This site asks a binder to meet two kinds of chemistry at once: acidic side chains, which are costly to bury without a polar partner, lie beside aromatic and aliphatic ones that prefer to be hidden from water. The target is a SnoaL-like domain-containing protein, and the binder is a nanobody. Every structure and every change in binding described here comes from computation, not from measurement.

Target sequence: MTLNTPKTWDELPPTITTYLTAHEAKDAATAITVFAPDAVVTDEGHTYRGHDSISDWLCNAASEFSFTTEFVGATTPEAGGVDVVQHLEGDFPGGTADLHFRFTLDGALITRLVIEP

Starting nanobody: QVQLVESGGGLVQAGGSLRLSCAVSGRTFSVNAVGWFRQAPGKEREFVATINWSDGGTLYADSVKGRFTISRDTAKNMVFLQMNSLKIEDTALYYCAVMVYFSYRYWRRPSRYDYWGQGTQVTVSS

In silico complex, binder last:
């Protein structure tokens, strides 16, 4: 069984690595291209539906804090999709967090992304 | 739903101390952080301090660092703000507020706090 087996960065679908790279670079123009027109993003408990809302979410990337992000690994849950874990260290309260980026894909496009600890 | 009740406000002379309390009730399992904000007449709500509920990590406004201490009692679902060396400019209505969802980006913004108490008045006189 390869389900829930840790995956390396090089094993991720290009759609996902394109998103993660563009997001880190604050490149909203590139990042939006990997989302389906009717995609849904949930981040910090808020939901963004469709390209206009997701584009606004991508452009509002400012942070009160400085932090670093490190890819930890990824798994392929039995329900489908890809669950990417990134480790954050910074000057936000608590100082560290592991975030799950849970992607659902349809072909080369993201249809759902949930970001949560 | 989460409910918040502040207490401990009052009149105090400059240089004095007060301790504010915030009782948190309702769906307390969904609490990520509890913070304190304040509002003086004619001004916007201003961030004071916040505490991460699970690990106790704290964040303070520069204007209160070294004078105010936030703490929590998870067993009693209480948050406290110990205010020392009070200044006239600390006069305000103090609100506690709950952040439900973790954020690595915004802890000082009132818009990131989902539930609010009604406030307790702190008045610092000369």
């Amino acid at each position: 069984m390869t389900l829930n087996t840790p995956k390396t960065w090089d094993e991720l679908p290009p759609t996902i690595t394109t998103y993660l790279t563009a997001h880190e670079a604050k490149d909203a123009a590139t990042a939006i291209t990997v989302f389906a027109p009717d995609a849904v993003v949930t981040d910090e408990g808020h939901t963004y539906r469709g390209h206009d809302s997701i584009s606004d979410w991508l452009c509002n990337a400012a942070s009160e804090f400085s932090f670093t992000t490190e890819f930890v690994g990824a798994t392929t849950p039995e329900a489908g999709g890809v669950d990417v874990v990134q480790h954050l260290e910074g000057d936000f309260p608590g100082g560290t967090a592991d975030l799950h980026f849970r992607f659902t894909l349809d072909g080369a496009l993201i249809t759902r992304l949930v970001i949560e600890p | 739903q989460v409910q918040l009740v502040e207490s401990g406000g009052g009149l105090v002379q400059a240089g004095g101390s007060l301790r504010l309390s915030c009782a948190v009730s309702g769906r307390t399992f969904s609490v990520n952080a509890v913070g304190w904000f304040r509002q003086a007449p004619g001004k916007e709500r201003e961030f004071v301090a916040t505490i991460n509920w699970s690990d106790g990590g704290t964040l303070y406004a520069d204007s209160v660092k070294g004078r105010f201490t936030i703490s929590r009692d998870t067993a009693k679902n209480m948050v406290f703000l110990q205010m020392n060396s009070l200044k006239i400019e600390d006069t305000a209505l103090y609100y506690c507020a709950v952040m439900v969802y973790f954020s690595y980006r915004y802890w000082r913004r009132p818009s990131r706090y989902d539930y609010w108490g009604q406030g307790t008045q702190v008045t610092v006189s000369s």

Residues are numbered sequentially along each chain, not by an antibody scheme. All mutations are in the binder, in its CDR2 or CDR3 loop. Each trial is made on, and compared with, the working design, meaning the best one so far.

## Trial 1: position 102

What does F102→S in CDR3 do to the starting design?

Predicted affinity falls sharply. The binder's F102 rests on a hydrophobic patch formed by target F92, A97, L99 and P117, and the serine variant has no reliably predicted binding pose. A small polar side chain probably cannot replace the nonpolar surface that the ring buries. The starting sequence remains the working design.

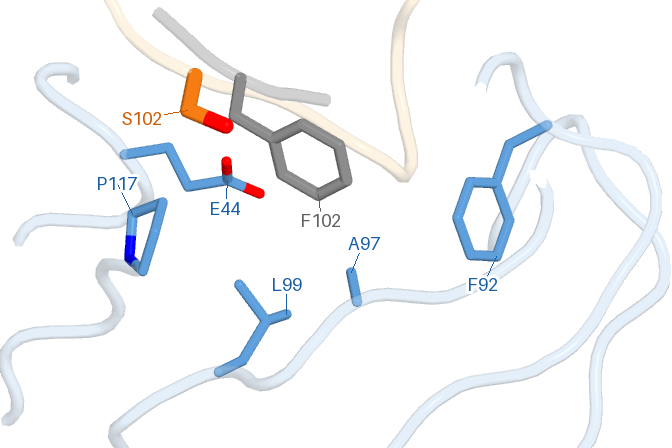
F102→S, with the old side chain in gray, the new one in orange, and target E44, F92, A97, L99 and P117 in blue. Dashes in these pictures mark polar contacts in a single prediction; a bond that most other predictions lack is treated as absent in the text.

## Trial 2: positions 101 and 102

How does the design fare with Y101→F + F102→P?

Computed binding goes down. Phenylalanine at binder position 101 lies against target E44 and G45 just as tyrosine does, but proline at 102 reaches only target P117. The binder's Y106 gains a hydrogen bond to the backbone of target N60. The uncovered hydrophobic patch is a plausible cost, though neither mutation is tested alone. Both are dropped.

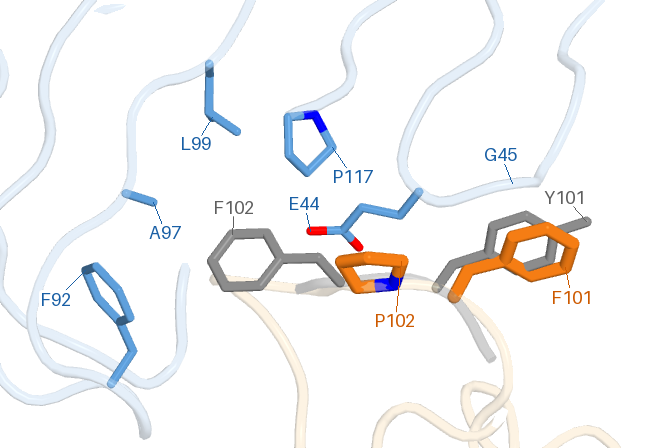
Y101→F + F102→P, shown with target E44, G45, F92, A97, L99 and P117.

## Trial 3: positions 106 and 108

Further along CDR3, what follows from Y106→G + R108→Y?

There is a large fall in predicted affinity. In the working design, Y106 leans on target S63 and E64, while the binder's R108 holds that same glutamate through packing, a salt bridge and a backbone hydrogen bond. The variant cannot be placed with confidence and is discarded. It gives up a positive charge and may loosen the loop, and these effects cannot be separated here.

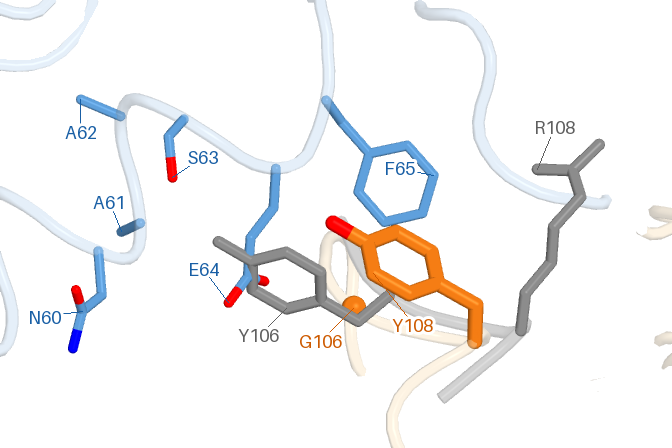
Y106→G + R108→Y beside the target stretch from N60 to F65.

## Trial 4: position 103

Which way does S103→F move the prediction?

Computed binding goes down. The binder's S103 hydrogen-bonds to target E44, whereas phenylalanine can only rest against it. The binder's R105 and R112 also lose their salt bridges to that glutamate. A bulky ring seems to deprive the carboxylate of its polar partners, and serine stays.

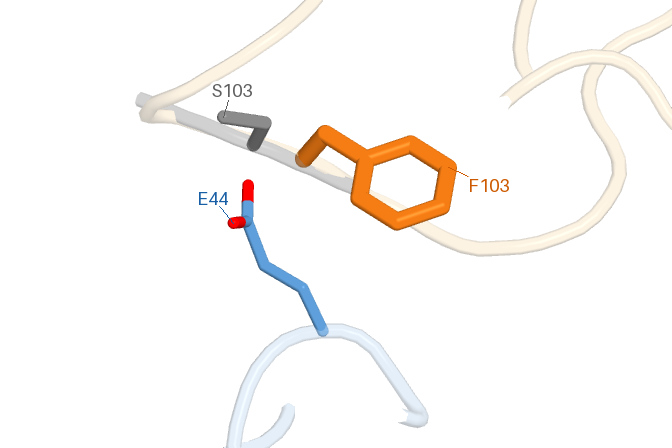
S103→F next to target E44.

## Trial 5: positions 105 and 106

What comes of installing the aromatic pair R105→F + Y106→W?

Predicted affinity falls steeply. The binder's R105 forms salt bridges with target D43 and E44 and a hydrogen bond to the backbone of target N60, none of which a phenyl ring can supply. Tryptophan also adds bulk where the binder's Y106 meets target S63 and E64. Either could matter, but no dependable pose emerges to show how. Neither is kept.

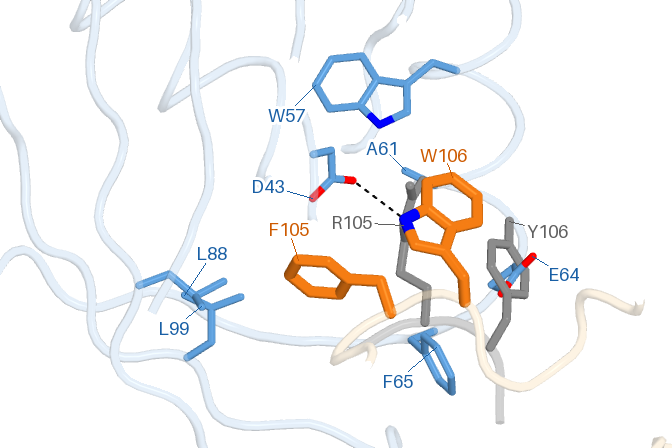
R105→F + Y106→W among target D43, W57, A61, E64, F65, L88 and L99.

## Trial 6: positions 101 and 102

What happens with Y101→L + F102→K?

The pair lowers predicted affinity and is set aside. Leucine makes no lasting contact where tyrosine covers target E44 and G45. Lysine touches target A97 and hydrogen-bonds to the backbone of target T96, but gives up the ring's contacts with target F92, L99 and P117. The new polar bond apparently does not repay the lost packing.

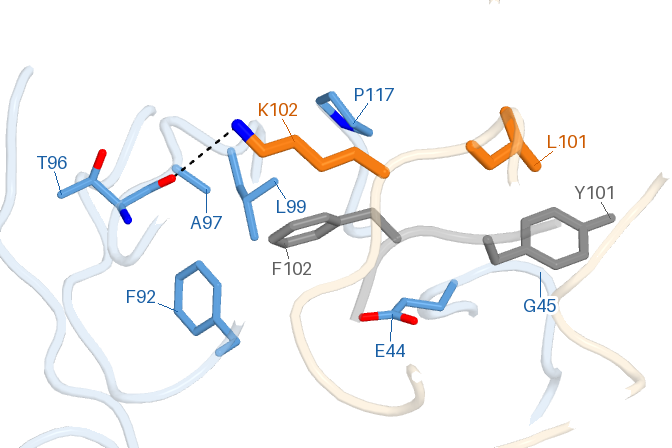
Y101→L + F102→K with target E44, G45, F92, T96, A97, L99 and P117.

## Trial 7: positions 103 and 108

How does the interface respond to S103→N + R108→K?

Computed binding goes down. Asparagine still touches target E44 but lacks serine's hydrogen bond, and lysine stays against target E64 without arginine's salt bridge. Elsewhere, the binder's R112 loses its bridge to target E44, and its F102 slips off target F92. Preserving polarity and charge may not suffice when reach and geometry change. The working design stands.

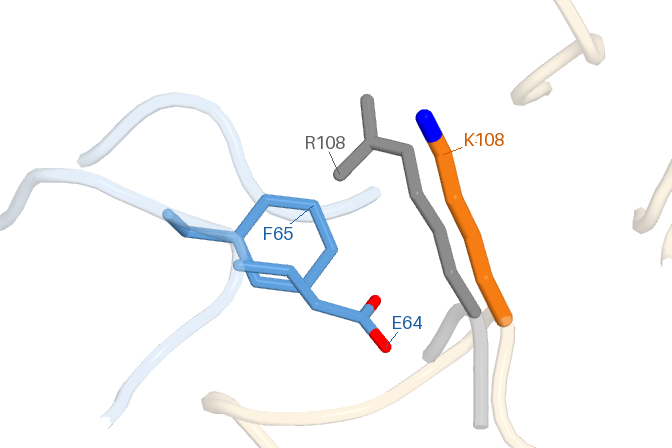
R108→K near target E64 and F65.

## Trial 8: positions 105 and 107

What is the effect of R105→T + W107→L?

Predicted affinity falls a long way. Threonine is neutral and probably too short to reproduce arginine's links to target D43 and E44, while leucine offers less surface than the tryptophan that lies on target F65 and P93. With the variant's pose uncertain, both explanations remain inferences. The pair is not carried forward.

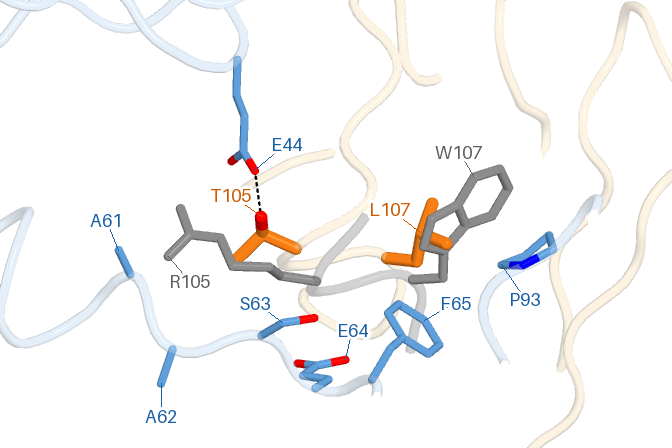
R105→T + W107→L alongside target E44, A61 through F65, and P93.

## Trial 9: positions 104 and 105

Where does Y104→I + R105→S leave the design?

Computed binding goes down. Isoleucine keeps tyrosine's packing with target F67, L88 and F92, loses target L99, and makes backbone hydrogen bonds to target E44 and S63. Serine hydrogen-bonds to target E44 but cannot replace arginine's salt bridges, and the binder's F102 parts from target F92. Lost charge pairing and packing may together outweigh the new bonds. Both mutations are dropped.

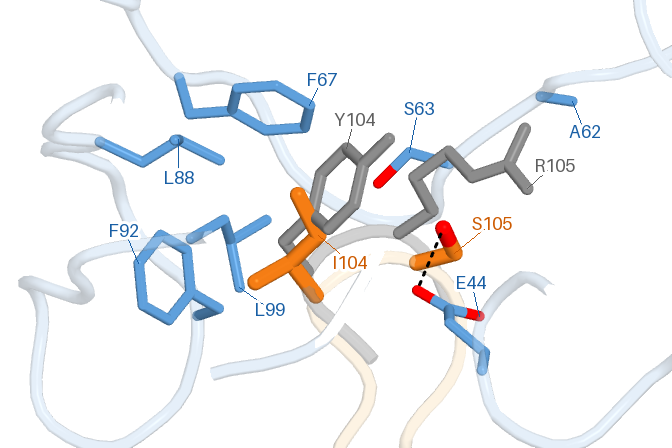
Y104→I + R105→S with target E44, A62, S63, F67, L88, F92 and L99.

## Trial 10: positions 105 and 106

What do the neighboring amides of R105→N + Y106→N bring?

They bring a large fall in predicted affinity, and the complex can no longer be modelled with confidence. Asparagine can form hydrogen bonds, but it has neither the charge that arginine presents to target D43 and E44 nor the ring that tyrosine lays on target S63 and E64. Each mutation's share is unknown, and the working design is unchanged.

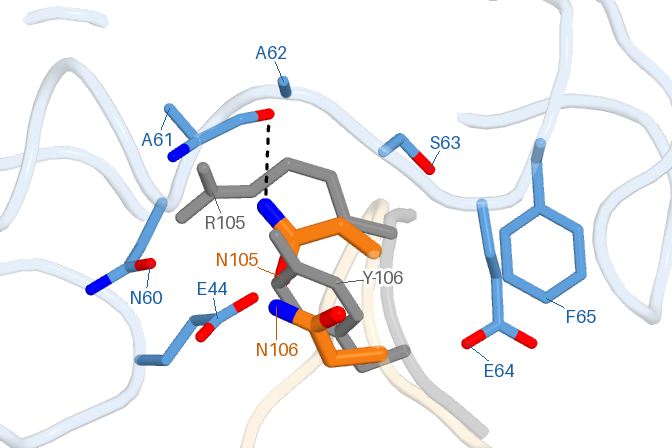
R105→N + Y106→N beside target E44 and N60 through F65.

## Trial 11: position 101

How does Y101→K fare on its own?

Computed binding goes down sharply. Tyrosine lies against target E44 and G45, so lysine might seem a natural partner for the acid, yet the variant has no trustworthy pose. This position may need a packing surface more than a charge. Tyrosine is retained.

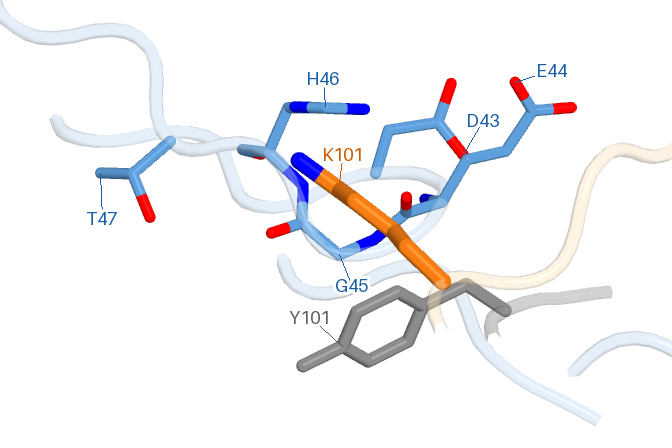
Y101→K, laid onto the earlier design's pose, with target D43 through T47.

## Trial 12: position 55

Over in CDR2, what does D55→S do?

Predicted affinity rises. Aspartate and serine alike only graze target G94, so the contacts at this position do not explain the gain. One possibility is that shedding a negative charge eases the approach to an acidic site. D55→S enters the working design.

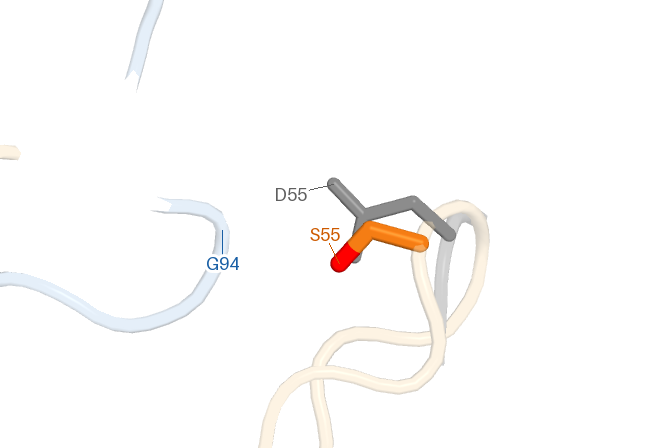
D55→S near target G94.

## Trial 13: position 104

What happens when Y104→F removes a hydroxyl group?

Predicted affinity falls steeply. In the updated working design, Y104 hydrogen-bonds to target D43 and contacts target E44, as well as lying among target F67, L88, F92 and L99. Phenylalanine preserves that hydrophobic packing but loses both acids, and the contacts of binder R105, Y106 and R112 shift. This suggests that the pocket needs a polar partner for target D43. The mutation is rejected.

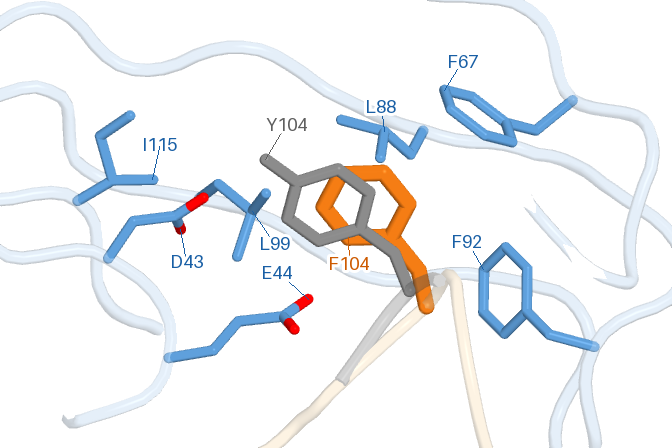
Y104→F among target D43, E44, F67, L88, F92, L99 and I115.

## Trial 14: positions 102 and 109

How does F102→V + R109→P compare with the working design?

Computed binding goes down by a wide margin, leaving no convincing pose. Valine is hydrophobic but may be too small to span target F92, A97, L99 and P117. The binder's R109 only brushes target A62 and E64, though proline there removes a charge and could distort the loop. The causes remain entangled, and neither mutation is kept.

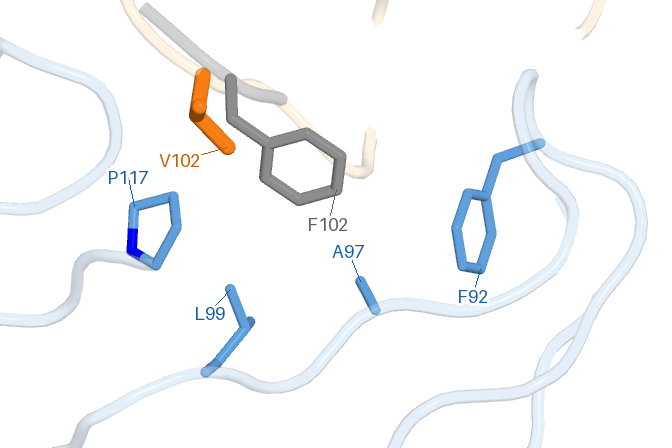
F102→V with target F92, A97, L99 and P117.

## Trial 15: positions 104 and 112

What results from Y104→R + R112→K?

Computed binding goes up. Arginine at binder position 104 forms salt bridges with target D43 and E44 while still lying against target F67 and L88. Its long stem and charged tip plausibly suit both faces of the pocket. Lysine at 112 keeps the bridge to target E44 but leaves target H46. The binder's R105 loses its bridge to target D43 and gains a bond to the backbone of target N60. The improvement belongs to the pair, and both join the working design.

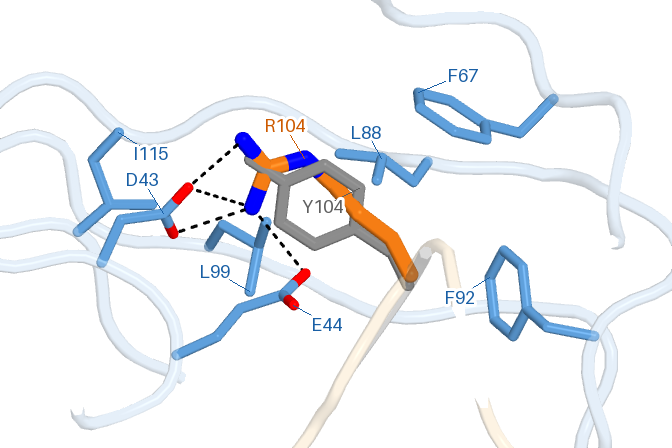
Y104→R surrounded by target D43, E44, F67, L88, F92, L99 and I115.

## Trial 16: positions 52 and 106

With one mutation in each loop, how does N52→S + Y106→G fare?

Predicted affinity rises. Both positions actually lose contacts: serine gives up asparagine's hydrogen bond to the backbone of target P93, and glycine gives up tyrosine's hold on target A62, S63 and E64. However, the binder's R104 gains a backbone hydrogen bond to target S63, and its R105 recovers the salt bridge to target D43. Smaller residues may let CDR3 settle more favorably, though neither mutation can be credited alone. Both are carried forward.

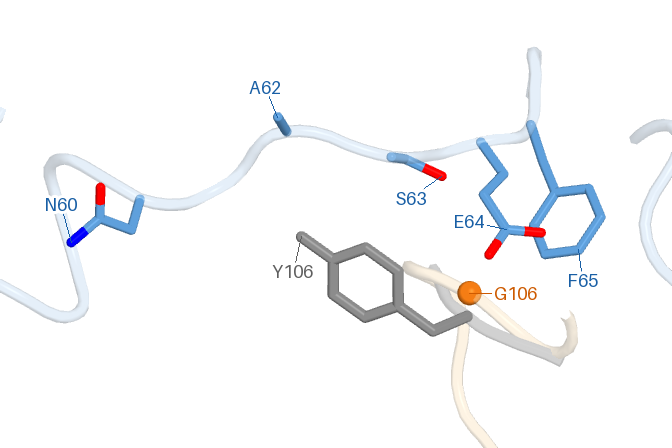
Y106→G beside target N60, A62, S63, E64 and F65.

## Trial 17: positions 104 and 112

What does R104→N + K112→R do to this working design?

Computed binding goes down sharply. Asparagine fits against target F67, L88 and F92 but forfeits the salt bridges to target D43 and E44. Arginine at binder position 112 bridges to target E44 as lysine does, while the binder's R105 gains a bridge there and loses hydrogen bonds to target N60 and S63. The missing charge at 104 is the likelier cause, although it is not isolated. The pair is discarded.

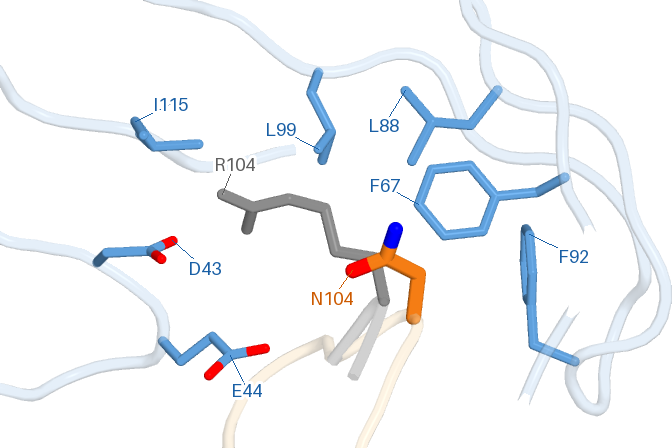
R104→N amid target D43, E44, F67, L88, F92, L99 and I115.

## What the target favors

The best design comes from trial 16 and carries N52→S + D55→S + Y104→R + Y106→G + R112→K. Its predicted affinity is far above that of the start, and its interface is modelled with confidence.

Final nanobody: QVQLVESGGGLVQAGGSLRLSCAVSGRTFSVNAVGWFRQAPGKEREFVATISWSSGGTLYADSVKGRFTISRDTAKNMVFLQMNSLKIEDTALYYCAVMVYFSRRGWRRPSKYDYWGQGTQVTVSS

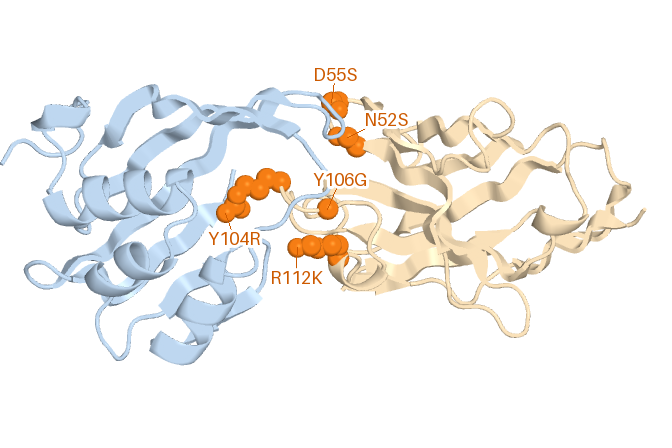
The whole final complex, with the target in pale blue, the binder in pale orange, and side chains that differ from the start as orange spheres.

The predictions favor a CDR3 that pairs with the target's acids while covering the nonpolar surface beside them. Binder position 104 does best with a long side chain whose polar tip reaches target D43, as tyrosine and arginine can. Binder R105 also engages that acid, the small hydroxyl of S103 and a positive residue at 112 serve target E44, and binder R108 and R109 pair with target E64. Aromatic rings supply much of the packing: binder Y101 on target E44 and G45, binder F102 on the patch around target F92 and L99, and binder W107, helped by L59, on target F65 and P93.

Small residues are favored at binder position 55 and, in combination, at 52 and 106, although glycine at 106 fares badly alongside R108→Y. The predictions argue against lysine at 101, losing the ring at 102, adding bulk at 103 or leaving 104 without a partner group for target D43. Every variant that replaces binder R105 or R108 also has lower predicted affinity, though always with a second mutation present, so both arginines are best kept.